# A nanobody against a glutamate racemase

The target was glutamate racemase from an Oscillospiraceae bacterium, an enzyme that supplies D-glutamate for the bacterial cell wall. The site comprised two helical stretches and nearby loops, where charged side chains lay beside hydrophobic ones and exposed backbone.

Target sequence: MADSRAIGVFDSGLGGLTVAREIIKRLPNENIVYFGDTGRVPYGSRSRDTIKKYAAEDERFLLKHNVKLIVAACGTVSSVAGDAAKDLPVPYFEMVTHAAAAAVKATKNGRIGVIGTAATVESGSHKREILRLKPDAEVTACSCSLFVPLVEVGWYAADDIVVKETVKRYLKPIIEADCDTLILGCTHYPVLTGAVSSVLGNGVTLINPGVAVAGAVSDFLALNALNTENGAAGNHEFYVTDKPYKFKSLAAVLLGEDINEDKVKQVELDSL

Starting nanobody (VHH) sequence: EVQLVESGGGLVQAGGSLRLSCVASGITIDGDSLAWYRQPPGNERDWVATIRNDFTFYADSVKGRFTVSRDNAKNTLYLQMNSLEPEDTATYYCWDRQSRIWGQGTLVTVSS

The predicted pose of the binder on its target:
């Protein structure tokens, strides 16, 4: 039975557009509703209770748009608030489960690196899930506090010496631990893939959680006969809680294509 | 069929220098597969240095004193060791991550 309802994607800000990009690439005919809580970003500096409250509000917004499933693109929400989604009336996908599964499948030497925000690393969520799937794995987790700022100021060219030296500094523990697999545990980090690959070489498999989740969503839709009836490219709608004009150039980079102004709408925080 | 042969070890006074070589056969070293490790007497092997593409990485204990390099034409990895200290005394091994092969090692002894 086909289902043309949209896939709902939410993030604390614009970074989740890298996840939406991967879903669009994998499932180009599916409709997408994206919600970015740009008026309250960053979530990583908030208390656990506040993050859970914001995630619930983000989820409620998507449910009002009649989505057929929800993807929590935010690494912080996925790490801290994953259990809070048990009562949702639609299927729920978060980043940690699928990134960990992809990493366990990819590793050959059992040495898996995780990079993310300080909050993501401190939560231990990737390490717990990796060890649940592969108890003999060795997990090295590093926070990379300058990566999001680099991406957001437009400094992500793979041949930029400042970018490469910054990546080199942060990834030294990954080299020392001889990791053969690295989870890019923040939504912005796939933008730095070129620089990360340049520094680490071909022998380290990079796990983009957005790719893993897109695959999981694709498999779920096929298994349950919930693919869209659309015979052409799906409709994509983008909602933000701060002024959309301020973010359009960064959003285009994260999504990998220009965003039509008519498809970006501001949502008032009071309406959440 | 992968072989790694280290050479260049020996006895040296503190403050001295040595250059280690690792000649590889059965592989090509122009990638990211080779690293230097060392095993101090009675201890476990410790990571020393890695070269990945054009980037070099060093353990904190050797940074600024050791330089890893490679010569792709000779299929050889080098470790230039300067300002040697007695704590650098160890058997030095070349490691190939792709084949998971160790060399036989070359002993470096630094006397005070």

Residues are numbered sequentially along each chain, not by an antibody convention. All structures and all effects on binding described here were computed, and none was measured in a laboratory.

In the starting model, the binder's CDR2 lay against the target's helices, flanked by framework residues, while CDR1 and CDR3 reached the loops. Each candidate was made from the incumbent, the best design up to that point, and compared with it.

## CDR1 and CDR2 along the target's Ser198–Gly203 stretch

Binding with Asp32His, in the binder's CDR1, was predicted to worsen sharply. Asp32 had rested against the target's Gly201 and hydrogen-bonded to the backbone of Asn202 and Gly203, whereas the variant could not be placed with confidence. A small carboxylate suits exposed backbone amides, and a bulkier imidazole probably could not stand in for it in this pose.

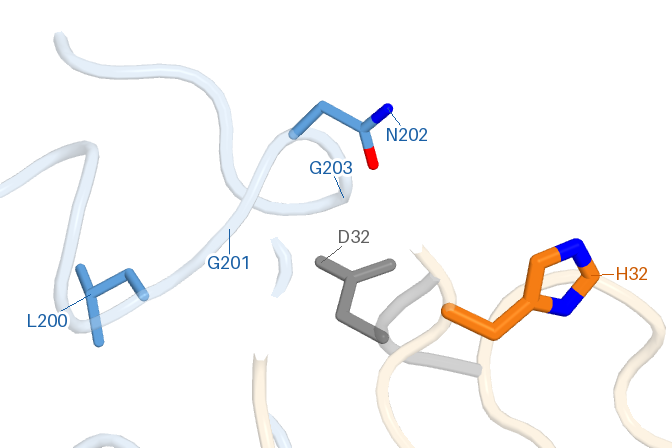
Asp32His near the target's Leu200 to Gly203, with the old side chain in gray, the new one in orange and target residues in blue. Here and below, any dashes link polar atoms that lie close in one sampled model; the text follows the consensus of the predictions, so the two can differ.

Once Asp32Asn and the CDR2 change Phe55Leu were combined, binding was expected to fall far below the incumbent's. No reliable pose emerged. Asparagine removed the charge facing the target's loop, and leucine removed the ring that had lain against the target's Lys164, Ser198 and Val199. Either loss could have been responsible.

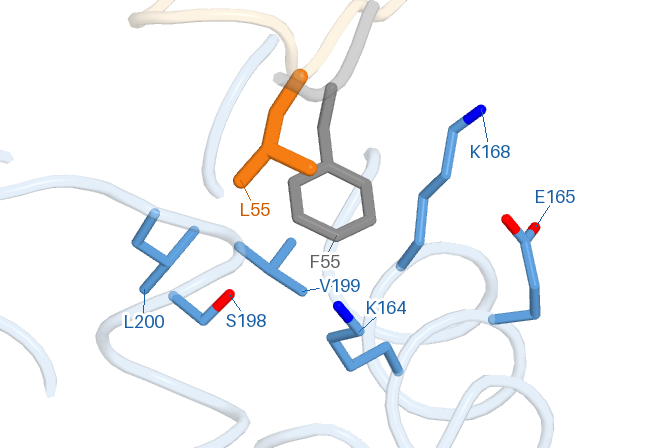
Phe55Leu laid onto the earlier design's pose, near the target's Lys164, Lys168, Ser198 and Val199.

In terms of binding, Arg52Val in CDR2 presumably made the nanobody far inferior to the incumbent. Arg52 had packed against the target's Ile175 and Leu200 and hydrogen-bonded to the Leu200 backbone. Valine, short and nonpolar, could offer neither that reach nor that bond, and the model found no convincing placement.

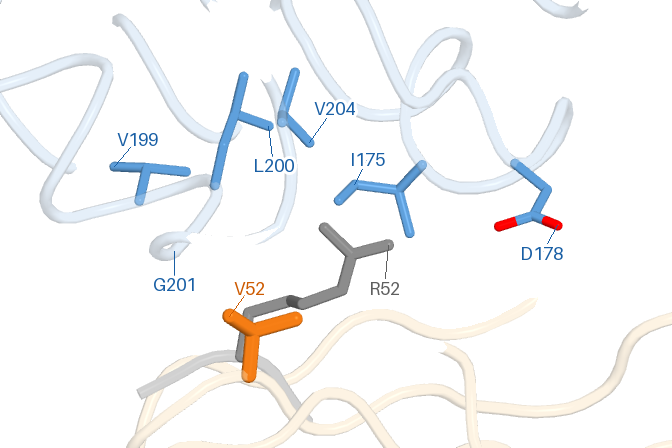
Arg52Val laid onto the earlier design's pose, near the target's Ile175, Asp178 and Leu200.

Set against the incumbent, Arg52Met was predicted to bind much worse. Methionine kept a long, flexible chain, yet the complex was again unresolved. Hydrophobic bulk beside the target's Ile175 and Leu200 was apparently insufficient without arginine's polar tip.

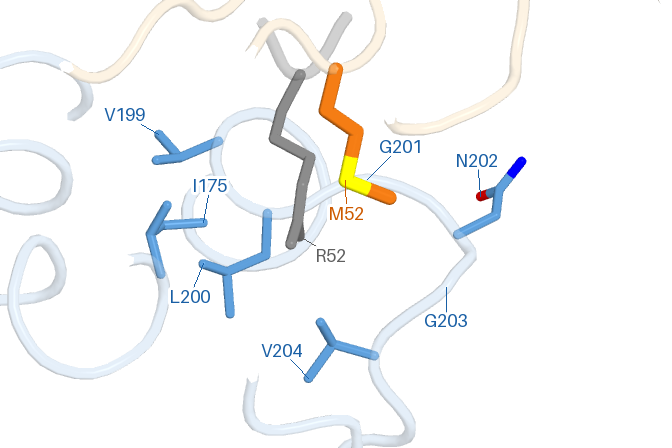
Arg52Met laid onto the earlier design's pose, near the target's Ile175, Leu200 and Gly201.

## CDR2 across the two helices

With Phe57Trp in CDR2 and Gln98Asn in CDR3, predicted binding improved. Trp57 kept phenylalanine's packing against the target's Lys168, Lys172 and Ile175, extended it to Val199, and hydrogen-bonded to the Lys168 backbone. An indole, with its broad face and NH donor, plausibly suited this mixture of lysine stems and aliphatic groups. Asn98 bonded to the target's Asn202, where glutamine had made no lasting contact.

Elsewhere in the binder, Trp47 gained contact with the target's Ile175. Arg52 left Ile175 and lost its Leu200 bond, lying against Gly201 instead, and Asn53 lost its bond to the Ser198 backbone. Both changes were carried forward, although their separate contributions were unknown.

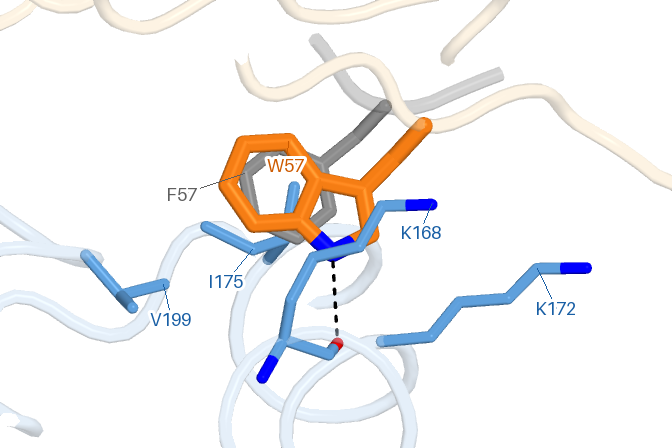
Phe57Trp with the target's Lys168, Lys172, Ile175 and Val199.

For the Arg52Lys variant, binding was expected to drop steeply relative to the new incumbent. The arginine's contact with the target's Gly201 gave way to an uncertain pose. Because lysine kept the positive charge, the result suggested a need for the flat guanidinium group and its several hydrogen-bond donors.

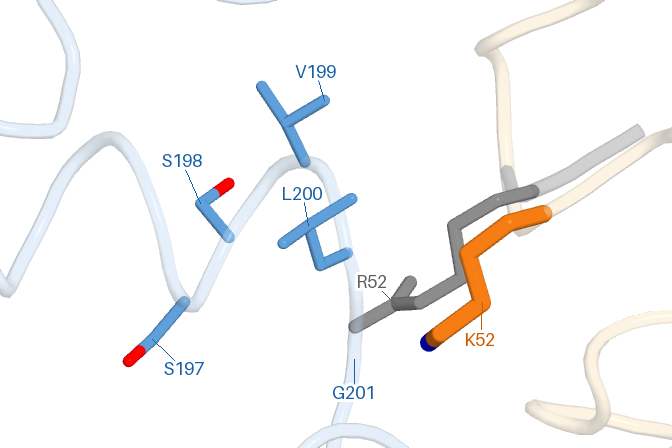
Arg52Lys near the target's Ser197 to Gly201.

Arg52Tyr presumably left the nanobody a far poorer binder than the incumbent. Tyrosine offered a flat group and a donor near the target's Gly201, but no dependable complex was modelled. Its rigid, neutral ring seemed a poor replacement for a flexible cation.

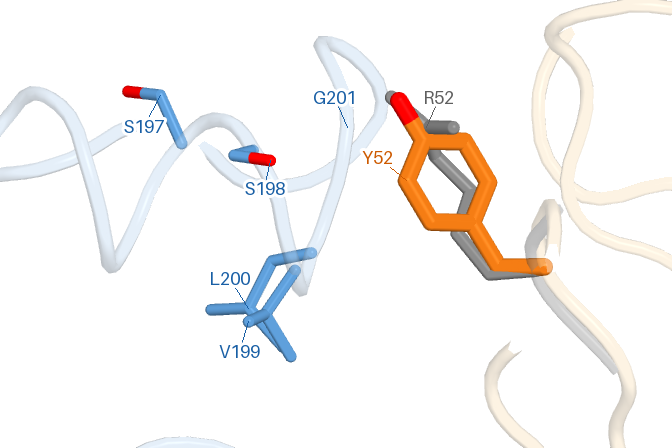
Arg52Tyr laid onto the earlier design's pose, near the target's Ser197 to Gly201.

Compared with the incumbent, Arg52Gly was much worse in predicted binding. Removing the side chain that had touched the target's Gly201 left the pose undetermined. This argued against crowding as the sole problem with the other replacements, and implied that arginine contributed something of its own.

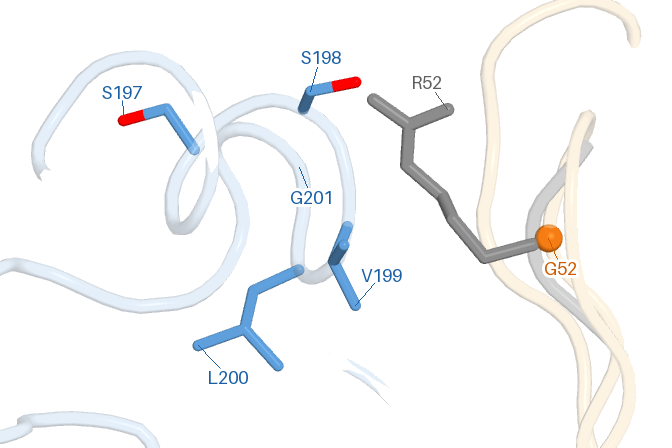
Arg52Gly laid onto the earlier design's pose, near the target's Ser197 to Gly201.

Binding with Asp54Glu, also in CDR2, was predicted to improve. Aspartate had made no consistent contact, whereas glutamate formed a salt bridge with the target's Lys164. The extra methylene probably brought the same charge within reach of the lysine. This candidate became the incumbent.

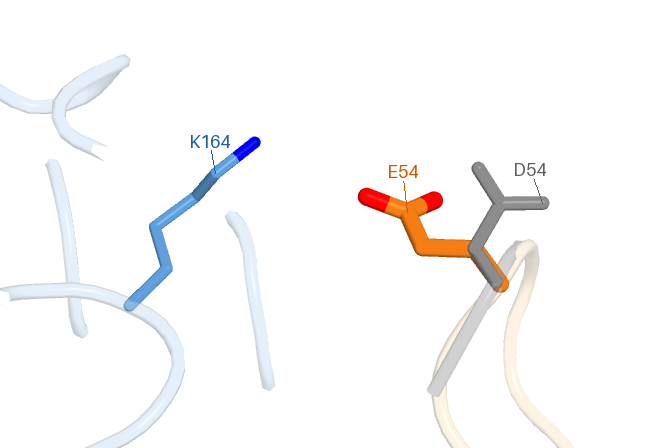
Asp54Glu with the target's Lys164.

Once Thr50Asn was introduced into CDR2, binding was expected to decrease greatly. Both side chains packed against the target's Ile175, so the contacts alone did not explain the loss. Threonine's methyl group may have suited that hydrophobic neighbor better than a polar amide did.

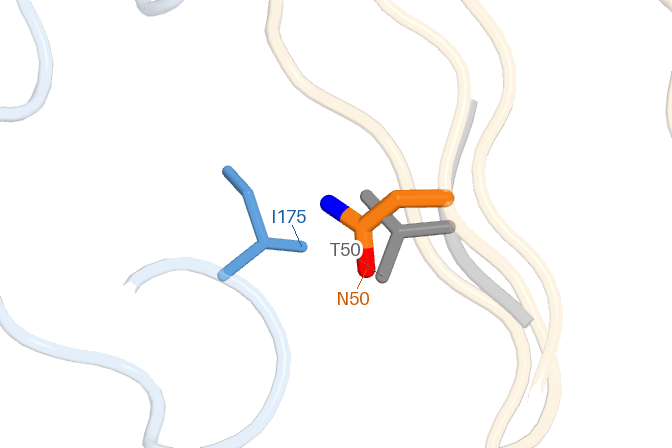
Thr50Asn with the target's Ile175.

## The edges of the interface

In terms of binding, Asp32His on this incumbent presumably left the nanobody about on par. Neither aspartate nor histidine now held a steady contact, which may explain why a change so costly in the starting design was tolerated. The binder's Arg52 gained a bond to the target's Ser198 backbone, and its Arg100 gained packing against the target's Lys108. The change was not retained.

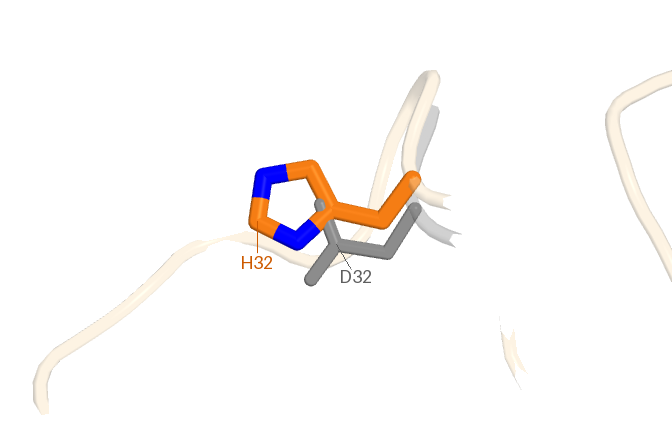
Asp32His, with no target residue close enough to be drawn.

Measured against the incumbent in the model, Tyr58Glu at the end of CDR2 gave better predicted binding. Both residues bonded to the target's Lys172 through their own backbone, and glutamate added no direct contact. Its negative charge may have complemented the lysine-rich helix from a distance. The binder's Arg52 also returned to packing on the target's Ile175 and Leu200 and recovered its bond to the Leu200 backbone. Glu58 was carried forward.

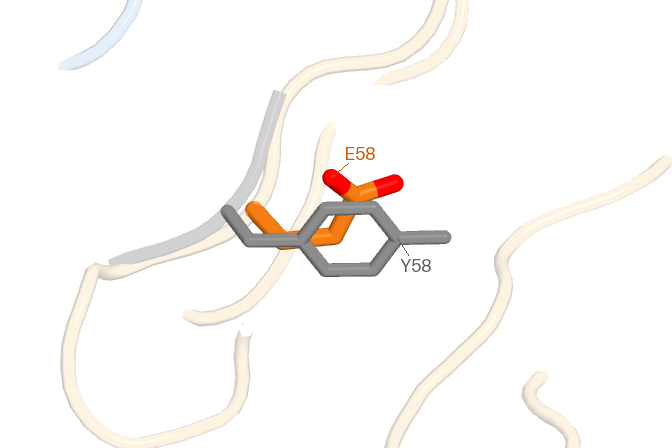
Tyr58Glu, with no target residue near enough to be shown.

With Glu58Arg, predicted binding worsened. The backbone bond to the target's Lys172 survived, but the binder's Arg52 lost Ile175 and exchanged its Leu200 bond for one to Ser198. The binder's Asn53, which had by then regained its Ser198 bond, lost it again. A positive charge near the target's lysines was plausibly unfavorable, consistent with the gain from glutamate.

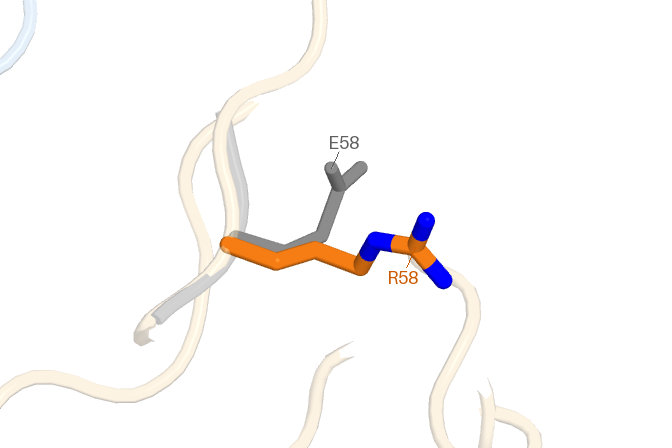
Glu58Arg, with no target residue within drawing range.

For the CDR1 variant Gly31Leu, binding was expected to stay level with the incumbent's. Neither residue engaged the target steadily, so the added hydrophobic group apparently had nothing to cover. The binder's Arg97 lost its packing against the target's Gly203 at no evident cost, and Gly31 was kept.

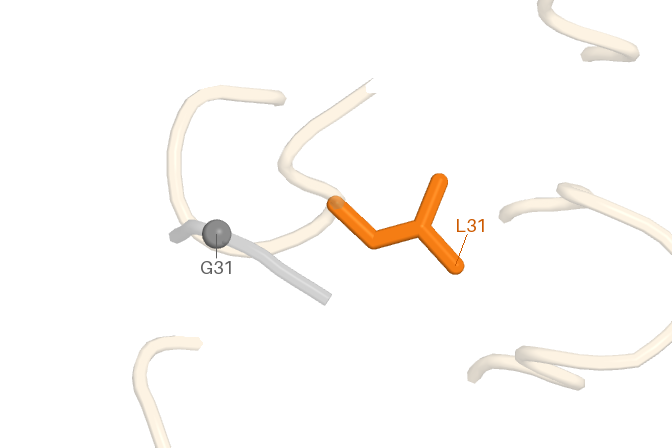
Gly31Leu, with the old binder laid onto the new pose and no target residue close enough to be drawn.

Gly31Leu together with Arg97Met in CDR3 presumably made a binder comparable to the incumbent. Leu31 again found no partner. Arg97 had packed against the target's Asp178 and Gly203 and bonded to the backbone of Cys179 and Gly203. Methionine gave up those bonds but kept the packing and added Asp180. Since Gly31Leu alone had been neutral, a long nonpolar chain appeared adequate at position 97. Neither change was adopted.

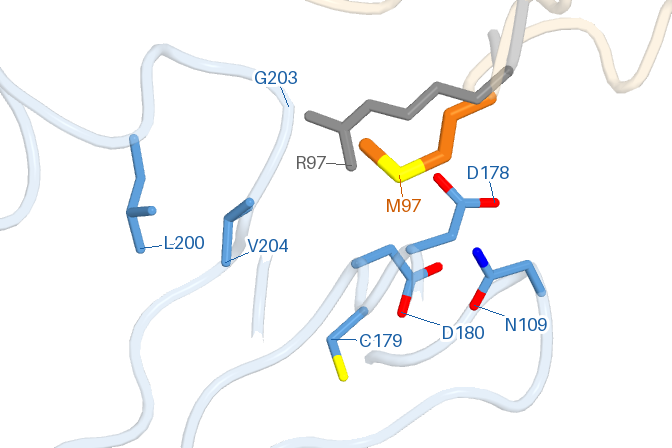
Arg97Met among the target's Asp178, Cys179, Asp180 and Gly203.

Relative to the incumbent, the CDR2 pair Thr56Asn and Glu58Arg was predicted to bind worse. The two positions kept their backbone bonds to the target's Lys168 and Lys172, respectively. The binder's Arg52 moved from Ile175 and the Leu200 backbone toward Ser198 and Gly201, and its Asn53 lost the Ser198 bond. This resembled Glu58Arg alone, so Thr56Asn offered no evident rescue, and its own effect remained uncertain.

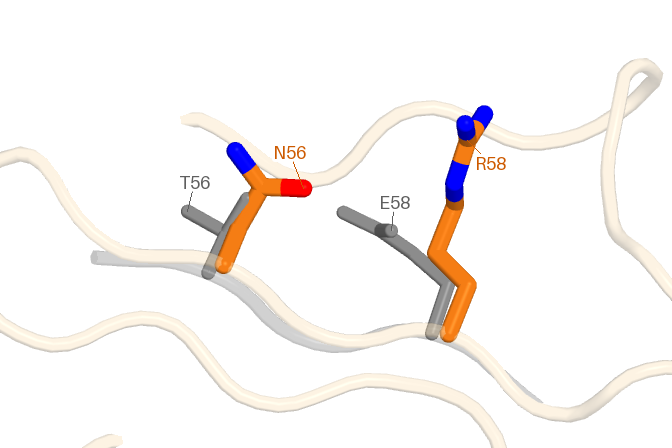
Thr56Asn and Glu58Arg, with no target residue close enough to appear.

Binding with Asp32His, now in the Glu58 background, was predicted to worsen. Aspartate had only grazed the target's Gly201, and histidine made no steady contact, so local contacts explained little. The binder's Asn98 gained a bond to the target's Asn202, but its Arg52 lost Ile175 and the Leu200 bond while settling on Gly201, and its Asn53 lost the Ser198 bond. The cost may have come indirectly through this rearrangement of CDR2.

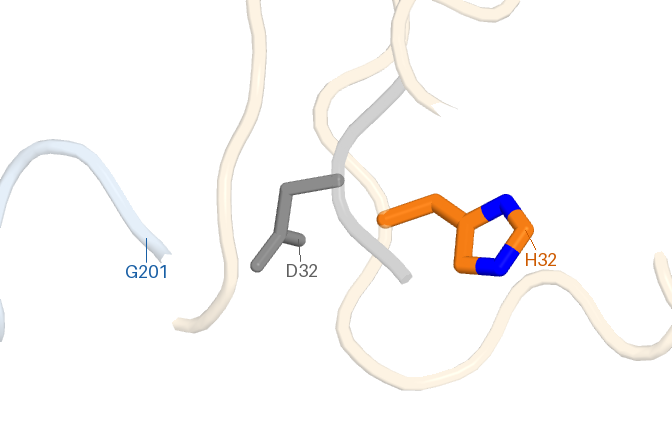
Asp32His beside the target's Gly201.

## The assembled interface

The best design carried Asp54Glu, Phe57Trp, Tyr58Glu and Gln98Asn. It was predicted to bind far better than the starting nanobody, and its interface was modelled with confidence.

Final sequence: EVQLVESGGGLVQAGGSLRLSCVASGITIDGDSLAWYRQPPGNERDWVATIRNEFTWEADSVKGRFTVSRDNAKNTLYLQMNSLEPEDTATYYCWDRNSRIWGQGTLVTVSS

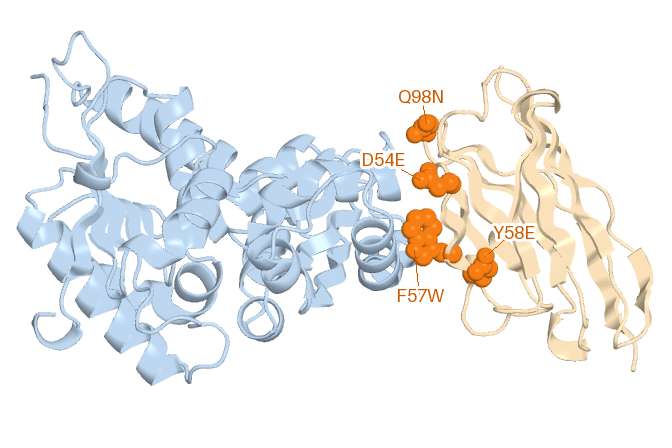
The whole final complex, with the target in pale blue, the binder in pale orange and the side chains that differ from the start as orange spheres.

## What the target wanted from a binder

The predictions favored an interface centered on the binder's CDR2. Position 52 called for arginine, which in the final model packed on the target's Ile175 and Leu200, bonded to the Leu200 backbone and formed a salt bridge with Asp178. Threonine suited position 50, beside Ile175. Aromatic rings at 55 and 57 covered the target's lysine stems and Val199, although Trp57 was tested only alongside Asn98, whose bond to Asn202 did not persist.

Along the target's lysines, the predictions favored acidic residues, with Glu54 reaching Lys164 and Glu58 probably acting at longer range. The binder's Trp47, Asn53, Asp60 and Arg100 also made contacts but were never varied. Positions 31 and 97 appeared more permissive.

The models argued against replacing Arg52, even with lysine, and against asparagine at 50 or arginine at 58. Histidine at 32 was at best neutral, and its predicted cost depended on the rest of the binder.